The starting design was an antibody Fv modelled against the LexA repressor of a gammaproteobacterium.

Target: MLTDRQRQVLEFIGNYFAQHGYAPKLVEIANALQIRSRGVVHRYIQALVNEGYLEHFPGKSRGLKLTEQFARIGRQGSIPLIGRIAAGSPIEAIPDQEFLDIGVMFNGPDLYSLEVRGDSMINMGIMDGDIVIIKKADSAQEGQVVVALIDGSAATLKRLHYRQDGQIELRAENDNVPNQIYSPDRVQIQGILSGQIRTY

Starting design: VH: EVQLVESGGGLVQPDGSLRLSCAVSGYTFDDGYVMNWIRQTPGKGLEWVASVASGDYKRYNPSVKGRITISRDGSKNTFYLQMNSLRAEDTAVYYCAKERALSSVRPPDVWGQGTLVTVSS VL: DIQLTQSPSSLSASVGDRVTITCRASKSIFEIVFDYLNWYQQKPGRAPKLLIYAASSLQSGVPSRFSGSGSGTDFTLTISSLQPEDFATYYCQQILIAPYTFGQGTKVEIK

Here is the predicted structure of the unmutated complex.
């Protein structure tokens, strides 16, 4: 059984992991919960370890690890997925408690995000100001959408095509934006498109 | 097994010309290519000289631009380095080096044994 | 042009020692998510052999005692336990922007 303060510490750690992808320092926990003493924070951490919610690796400033028991309690930032919608139809309810959890959806290693400028990918629904989620990669397969660095300096988001003559074609998804062809030493793939996010 | 074999080195007079060859075996360049020439001297160490890529895209070190031409003969799977107006400073061991195919971090991962060019003074 | 400066120019070490070699670039060679730095080993009379690419990625067939670290302008090659076959000259190279320059080399000699 957790005390109210122990629960507050655990909730902070869980939210911090969800937001940053790494553990908070003990000083950050102390500051967030207005705890003056690092000794008091340490005692809360030890209690949570003893109860099976955390593992602690001494000697590291960010040496906390969440356990499976914690993952089952920490559902913060989830949005209920309640149904399906189609034009002109009633909403089809999704039974049981399903949730959208963006952190779970995009939690693989080597992900990063970029803000899109321009409209070269508009035919696939990527618009100026969208956030794209990219998986770091130095190569990609035919037809994948990639972030490519051109001549060591200019970055672009395009669909990848390997030509029969060994050149690389970067294809826009916009009828008004011409495709561009480069020799392979001019193109440095940085990653592969994994998702896109837009807010209104 | 991919092998690169340089040839065409030797002794040459100042202001002379020489053509180096890089013969490739065990690899076809259907997936695209970038081939480099890199030279080495005791005084200057390793120096990138030139490269040629698919689409006949060529790059040169400014130190040799105008005197050196890189090319490929696709029918023979061979790359060339034509060197003109040779100077004493061009004396070096010349290597060809192939970049890894389909990797955009492009390390030169296969090298030939080198061919020595000596420009006599 | 991007200049690469290695330190030290030479060092003497014994079998089993941990060896550290540094490479400093005059401009950052990190772009977006990759560092465009290679490490090579060269023995007398032989061509350079690729050890590390993208600053920290180990080339296939290279022993795990070799590792690369660093980012931006400052890079390190580490040999965790020097073996007799590791006495050689080591070079760094940047491949972000032509001309693709090399460091001056670091000779590792037996003590």

Numbering runs sequentially along each chain. Antibody residues are marked VH or VL, and unmarked residues belong to the target. VH CDR-H2 sat against a short helix spanning Pro184 to Arg186, with VH Arg59 forming salt bridges to Asp151 and Asp185. CDR-H3 reached Tyr162, Asp138 and Ile189, while VL CDR-L1 covered Lys136 to Asp138 and the strand residue Gln190.

All structures and binding effects here came from computation rather than experiment. The starting design served as the first lead.

## Design 1

VH Y57W+L102F enlarged two contact residues. VH Tyr57 had rested on Ser183, Asp185 and Arg186, and VH Leu102 on Tyr162. Versus the current lead, the pair was predicted to bind far worse. No reliable pose emerged, so crowding by either larger ring was only a possibility.

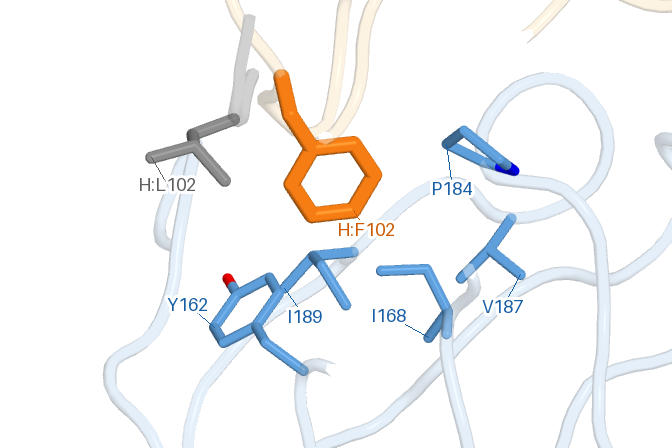
VH L102F near Tyr162, Ile168 and Val187, with the old side chain gray, the new one orange and target residues blue. These views use one predicted model apiece and draw its polar contacts as dashes; the text counts only contacts that most of the models share.

## Design 2

This design combined VH A53V with VL F34S+Y36H. VH Ala53 had touched Pro184 and Asp185. VL Phe34 had covered Lys136 to Asp138 and Gln190, while VL Tyr36 lay against Gln188 and hydrogen-bonded to Gln190. Following these swaps, the antibody was expected to bind much less tightly. Its placement was uncertain, but shrinking both aromatics may have removed important packing.

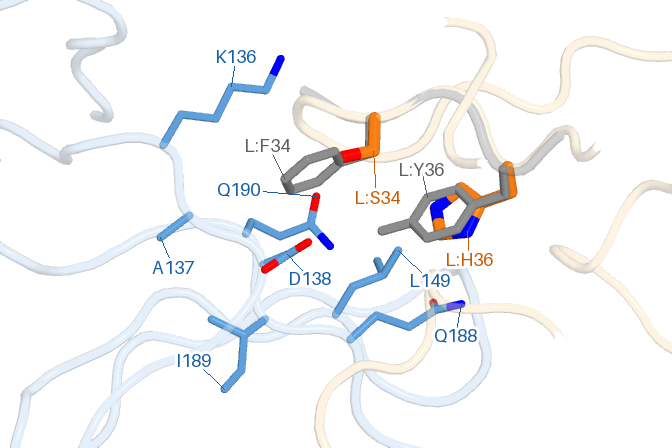
VL F34S+Y36H, overlaid on the earlier pose, near Lys136, Asp138, Gln188 and Gln190.

## Design 3

In VH G55E with VL I32L+F34N, VH Gly55 had grazed Gln167, VL Ile32 had contacted Tyr112 and Gln190, and VL Phe34 had spanned Lys136 to Asp138 and Gln190. Given these changes, the variant was expected to fall far short of the current lead. It could not be positioned with confidence. Losing the VL ring was again a plausible cause, though not isolated.

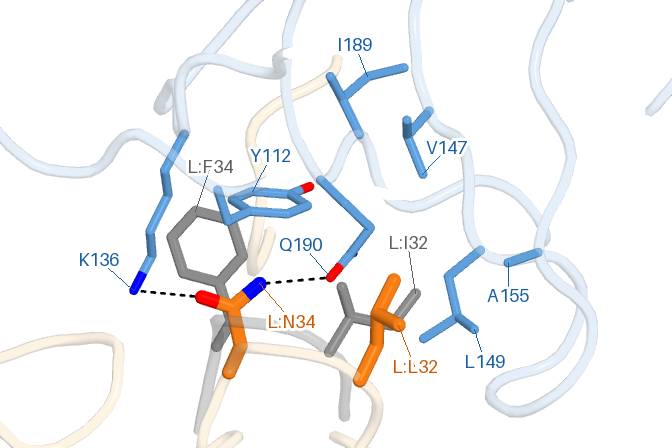
VL I32L+F34N beside Tyr112, Lys136 and Gln190.

## Design 4

Next came VH A53L with VL E31R+L96I. VH Ala53 had sat against Pro184 and Asp185, VL Glu31 against Leu149, and VL Leu96 against Gly152. Compared with the current lead, predicted binding was worse, and the pose was unresolved. Both larger replacements for VH Ala53 had now appeared in weaker designs, hinting at limited room beside the helix.

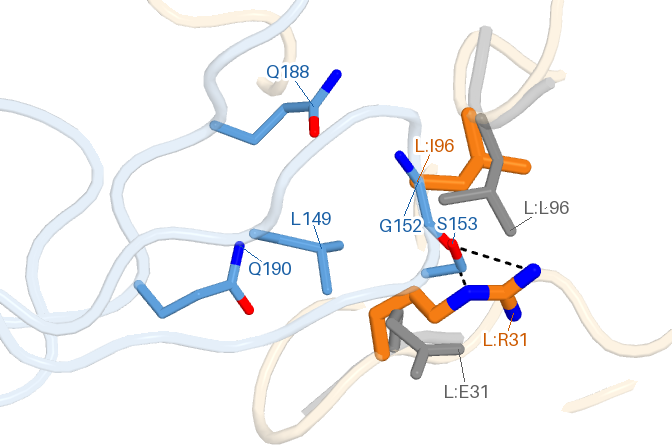
VL E31R+L96I near Leu149, Gly152 and Ser153.

## Design 5

VH L102Q with VL F34W changed the leucine on Tyr162 and the phenylalanine over Lys136 to Asp138 and Gln190. With these swaps, the antibody was predicted to bind more tightly, and it became the current lead.

VH Gln102 still contacted Tyr162. VL Trp34 kept the old ring's contacts and added a hydrogen bond to the Ile189 backbone, while VH Ser104 gained bonds to the Ala137 and Ser139 backbones. Tryptophan offers both a broad face and an NH donor, which probably suited this strand, although the swaps were not tested separately.

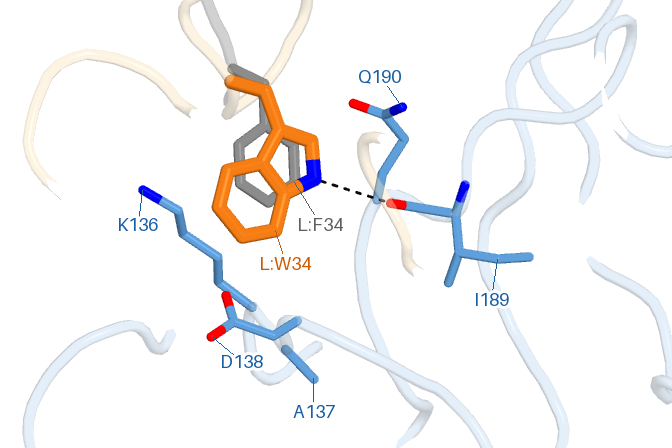
VL F34W among Lys136, Ala137, Asp138, Ile189 and Gln190.

## Design 6

VH V105P with VL W34Y replaced a valine that now lacked steady contact and the tryptophan bonded to Ile189. The variant was expected to fall short of the current lead.

VL Tyr34 bonded to the Ala137 and Asp138 backbones instead of Ile189, and VH Pro105 only brushed Gln188. VH Ser104 gained contact with Gln188 but lost hydrogen bonds to the backbone from Ala137 to Ser139. The rearranged network was apparently a poorer fit, whether because of the tyrosine or the rigid proline.

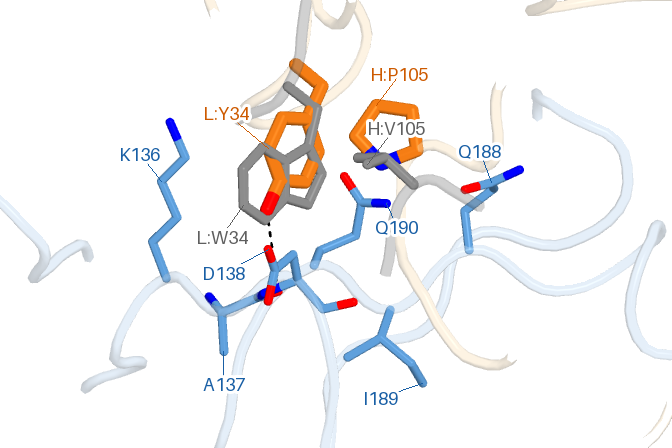
VL W34Y and VH V105P near Ala137, Asp138, Gln188 and Ile189.

## Design 7

VH G32Q+G55L came with VL Y36W. VH Gly32 had skimmed Gly166, VH Gly55 had skimmed Gln167 and Ser183, and VL Tyr36 had engaged Gln188 and Gln190. Against the current lead, computed binding was far worse, with no dependable pose. Replacing glycines can strain loops, and tryptophan lacks the hydroxyl that probably reached Gln190.

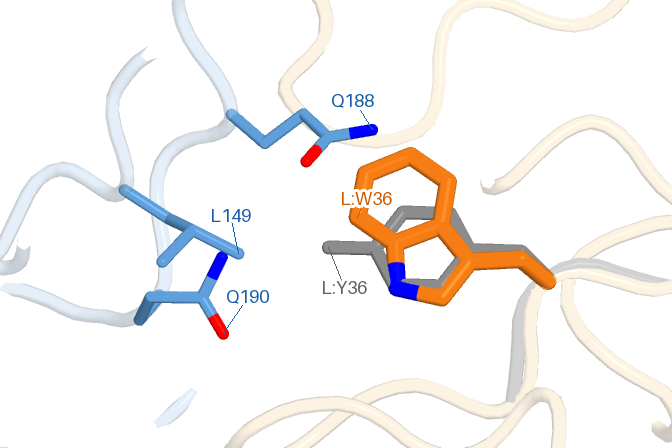
VL Y36W, overlaid on the earlier pose, near Leu149, Gln188 and Gln190.

## Design 8

This design joined VH G32Y+S104V to VL E31Y. VH Gly32 had lain near Gly166 and VL Glu31 on Leu149, while VH Ser104 had bonded to the backbones of Ala137 to Ser139 and Ile189. After these swaps, the antibody was expected to bind much less tightly. The model gave no trustworthy placement, but valine could not have reproduced the serine's hydroxyl bonds.

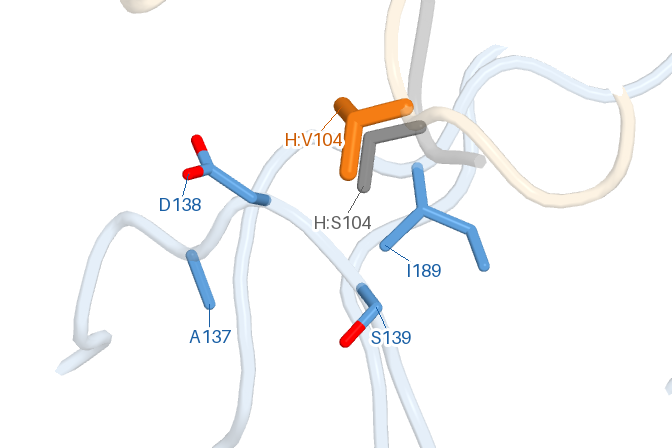
VH S104V beside Ala137, Asp138, Ser139 and Ile189.

## Design 9

VH D30N+S104F with VL Y53R altered that same serine and two peripheral residues. VH Asp30 had grazed Arg163, Gln164 and Gly166, and the framework residue VL Tyr53 had grazed Asp138. The variant was expected to trail the current lead.

VH Asn30 stayed peripheral, and VL Arg53 formed a salt bridge with Asp138. VH Phe104 kept its backbone bond to Asp138 and packed widely, reaching Tyr162, Ile168 and Val187, but lost the other hydrogen bonds. Extra packing apparently did not repay the loss of polar partners for the target's backbone.

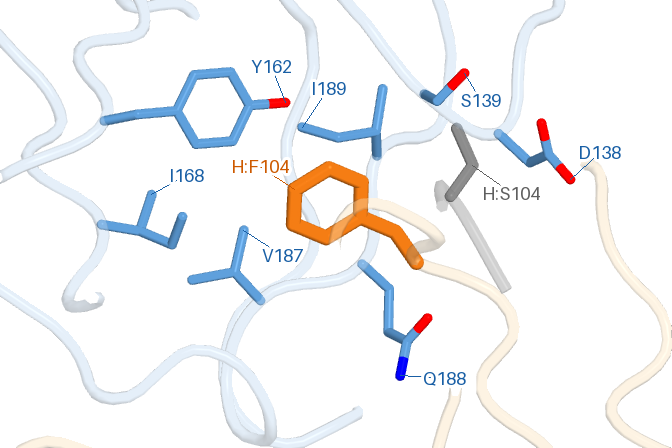
VH S104F among Asp138, Tyr162, Ile168, Val187 and Ile189.

## Design 10

In VH S103Y+R106H with VL I32F, VH Ser103 had brushed Asp138, VH Arg106 had rested on Pro184 and Asp185, and VL Ile32 had touched Gln190. Versus the current lead, the combination was predicted to bind far worse. No clear pose formed. Added bulk, or lost positive charge near Asp185, might have been responsible.

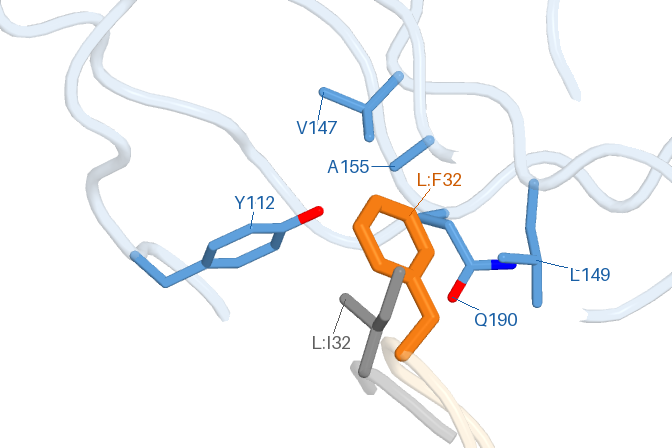
VL I32F, overlaid on the earlier pose, near Tyr112, Leu149 and Gln190.

## Design 11

VH S54R+S103Y came with VL Y36A. VH Ser54 had fitted against Gly166 and Pro184, its backbone bonded to Ser183. VH Ser103 had bordered Asp138, and VL Tyr36 had held Gln188 and Gln190. Following these swaps, much looser binding was predicted, and the pose was indeterminate. Two small residues had grown while an aromatic contact was stripped away, and any of these could have hurt.

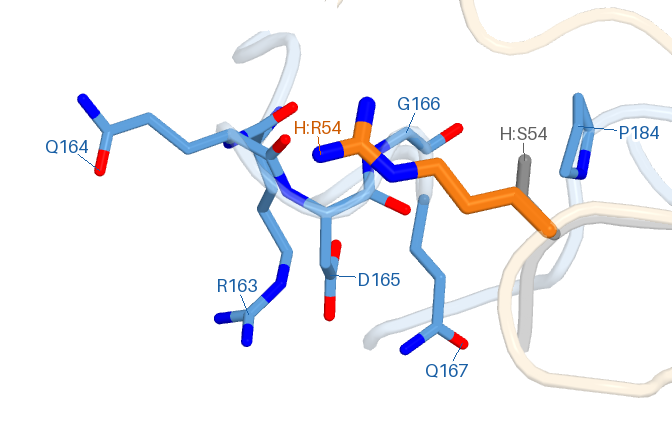
VH S54R, overlaid on the earlier pose, near Asp165, Gly166 and Pro184.

## Design 12

VH G32R with VL Y36D revisited the glycine near Gly166 and the tyrosine on Gln188 and Gln190. Given this pair, the variant was expected to fall well below the current lead. It had no convincing pose. Every replacement at either position had accompanied a large predicted loss, suggesting narrow tolerance, though none was tested alone.

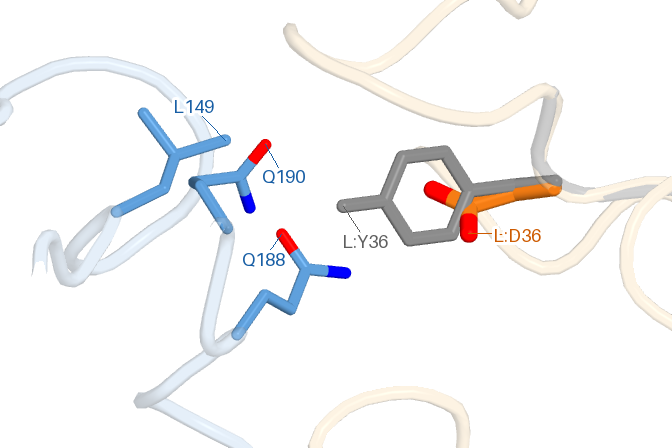
VL Y36D, overlaid on the earlier pose, beside Leu149, Gln188 and Gln190.

## Design 13

VH G55H+S103I+R106K changed the glycine near Gln167 and Ser183, the serine near Asp138, and the arginine on Pro184 and Asp185. Relative to the current lead, modelled binding was far worse, again without a settled pose. Lysine preserved the charge, so bulk at the two small positions or loss of arginine's shape seemed likelier causes.

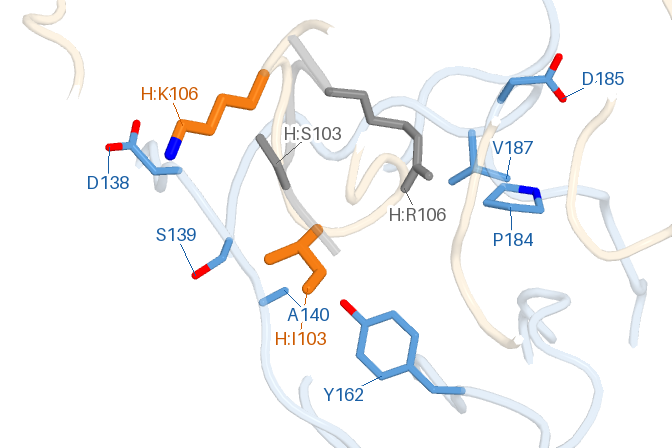
VH S103I+R106K, overlaid on the earlier pose, near Asp138, Tyr162 and Asp185.

## Design 14

This design combined VH E99R+S103G with VL E31K. VH Glu99 had made no steady contact, VH Ser103 had grazed Asp138, and VL Glu31 had lain on Leu149. With these swaps, the antibody was predicted to bind more tightly, and it became the current lead.

VH Arg99 formed a salt bridge with Asp185 and bonded to the Pro184 backbone. VH Gly103 made a backbone-to-backbone bond with Ile189, and VL Lys31 stayed on Leu149. VH Ala101 gained contact with Pro184 and VH Arg106 paired with Asp138, while VH Ser104 lost its packing on Asp138 and bonds to Ala137 and Asp138. Charge reversal probably suited this acidic surface, and glycine may have let CDR-H3 approach the strand.

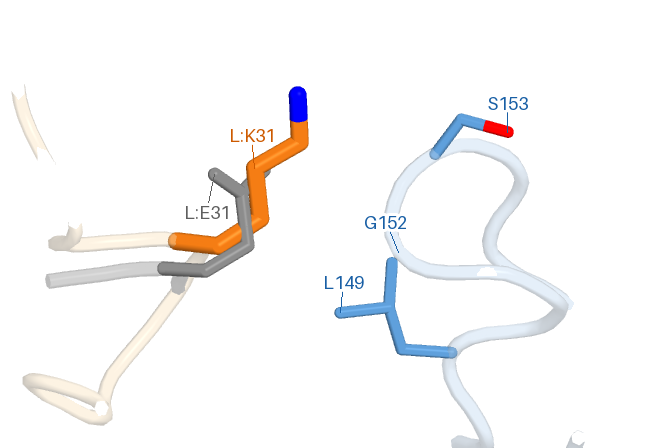
VL E31K near Leu149, Gly152 and Ser153.

## Design 15

VH V34I+V105I came with VL S57N. VH Val34 had touched Pro184 and Asp185, VH Val105 had just reached Asp138, Gln188 and Ile189, and VL Ser57 had no steady contact. The variant was expected to surpass the current lead, and it took that place.

VH Ile34 kept the same partners, VH Ile105 settled onto Asp138 and Gln188, and the VH Gln102 backbone gained a bond to Tyr162. VL Asn57 remained uninvolved. An extra carbon on each valine plausibly filled small gaps.

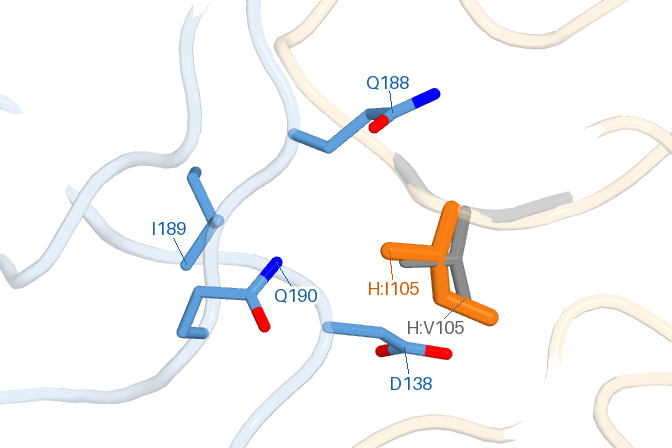
VH V105I beside Asp138, Gln188 and Ile189.

## Design 16

VH Y57H with VL L96G replaced the tyrosine on Ser183, Asp185 and Arg186 and a leucine now only skimming Gly152. Versus the current lead, the pair was predicted to bind about equally well, and it was not kept.

VH His57 retained those contacts and hydrogen-bonded to Asp185. VL Gly96 had no steady contact, but VL Lys31 engaged Gly152 and VH Ala53 touched Pro184. Meanwhile, Asp185 lost its bond to VH Ser51 and its salt bridge to VH Arg99, so gains and losses seemingly cancelled.

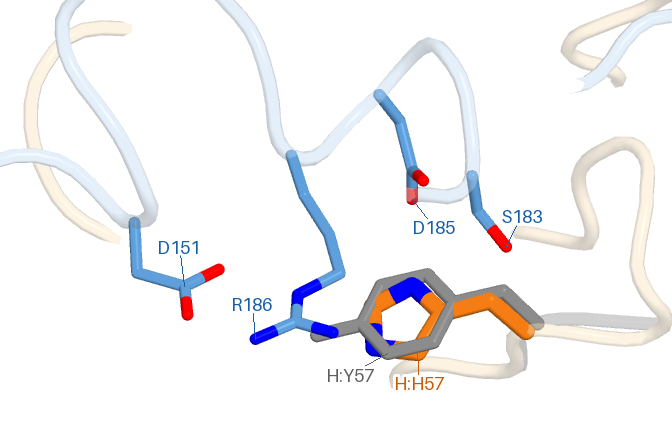
VH Y57H near Asp151, Ser183, Asp185 and Arg186.

## What the predictions favored

Design 15 was the best overall, with a confidently modelled interface and far better predicted binding than the start. It carried VH V34I+E99R+L102Q+S103G+V105I and VL E31K+F34W+S57N.

Final design: VH: EVQLVESGGGLVQPDGSLRLSCAVSGYTFDDGYIMNWIRQTPGKGLEWVASVASGDYKRYNPSVKGRITISRDGSKNTFYLQMNSLRAEDTAVYYCAKRRAQGSIRPPDVWGQGTLVTVSS VL: DIQLTQSPSSLSASVGDRVTITCRASKSIFKIVWDYLNWYQQKPGRAPKLLIYAASNLQSGVPSRFSGSGSGTDFTLTISSLQPEDFATYYCQQILIAPYTFGQGTKVEIK

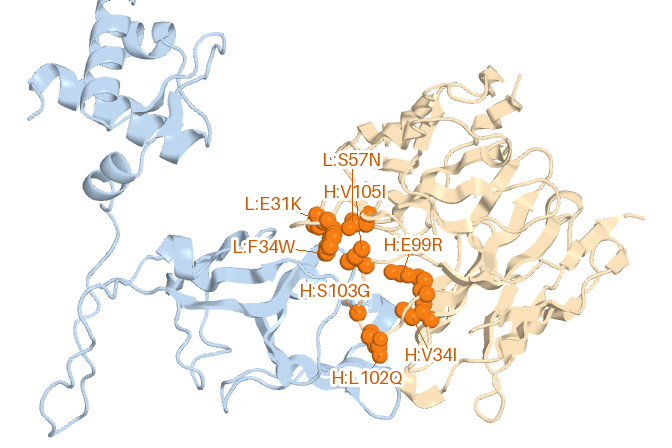
The final complex, with the target pale blue, the antibody pale orange and side chains that differ from the start as orange spheres.

The predictions favored positive charge facing the target's aspartates: VH Arg59 and VH Arg99 at Asp185, supported by a hydrogen bond from VH Ser51, and VH Arg106 at Asp138. Around Gln188 to Gln190, they favored aromatics able to hydrogen-bond, namely VL Trp34 and VL Tyr36, alongside a flexible VH Gly103. Modest hydrophobic side chains at VH 34 and 105 and VL 32 and 33 supplied packing, and VH Gln102 covered Tyr162.

Because swaps always came in groups, the warnings are tentative. The predictions argued against shrinking VL 34, replacing VL Tyr36, making VH Ser104 hydrophobic, or adding bulk at VH 32, 53, 54, 55 and 103.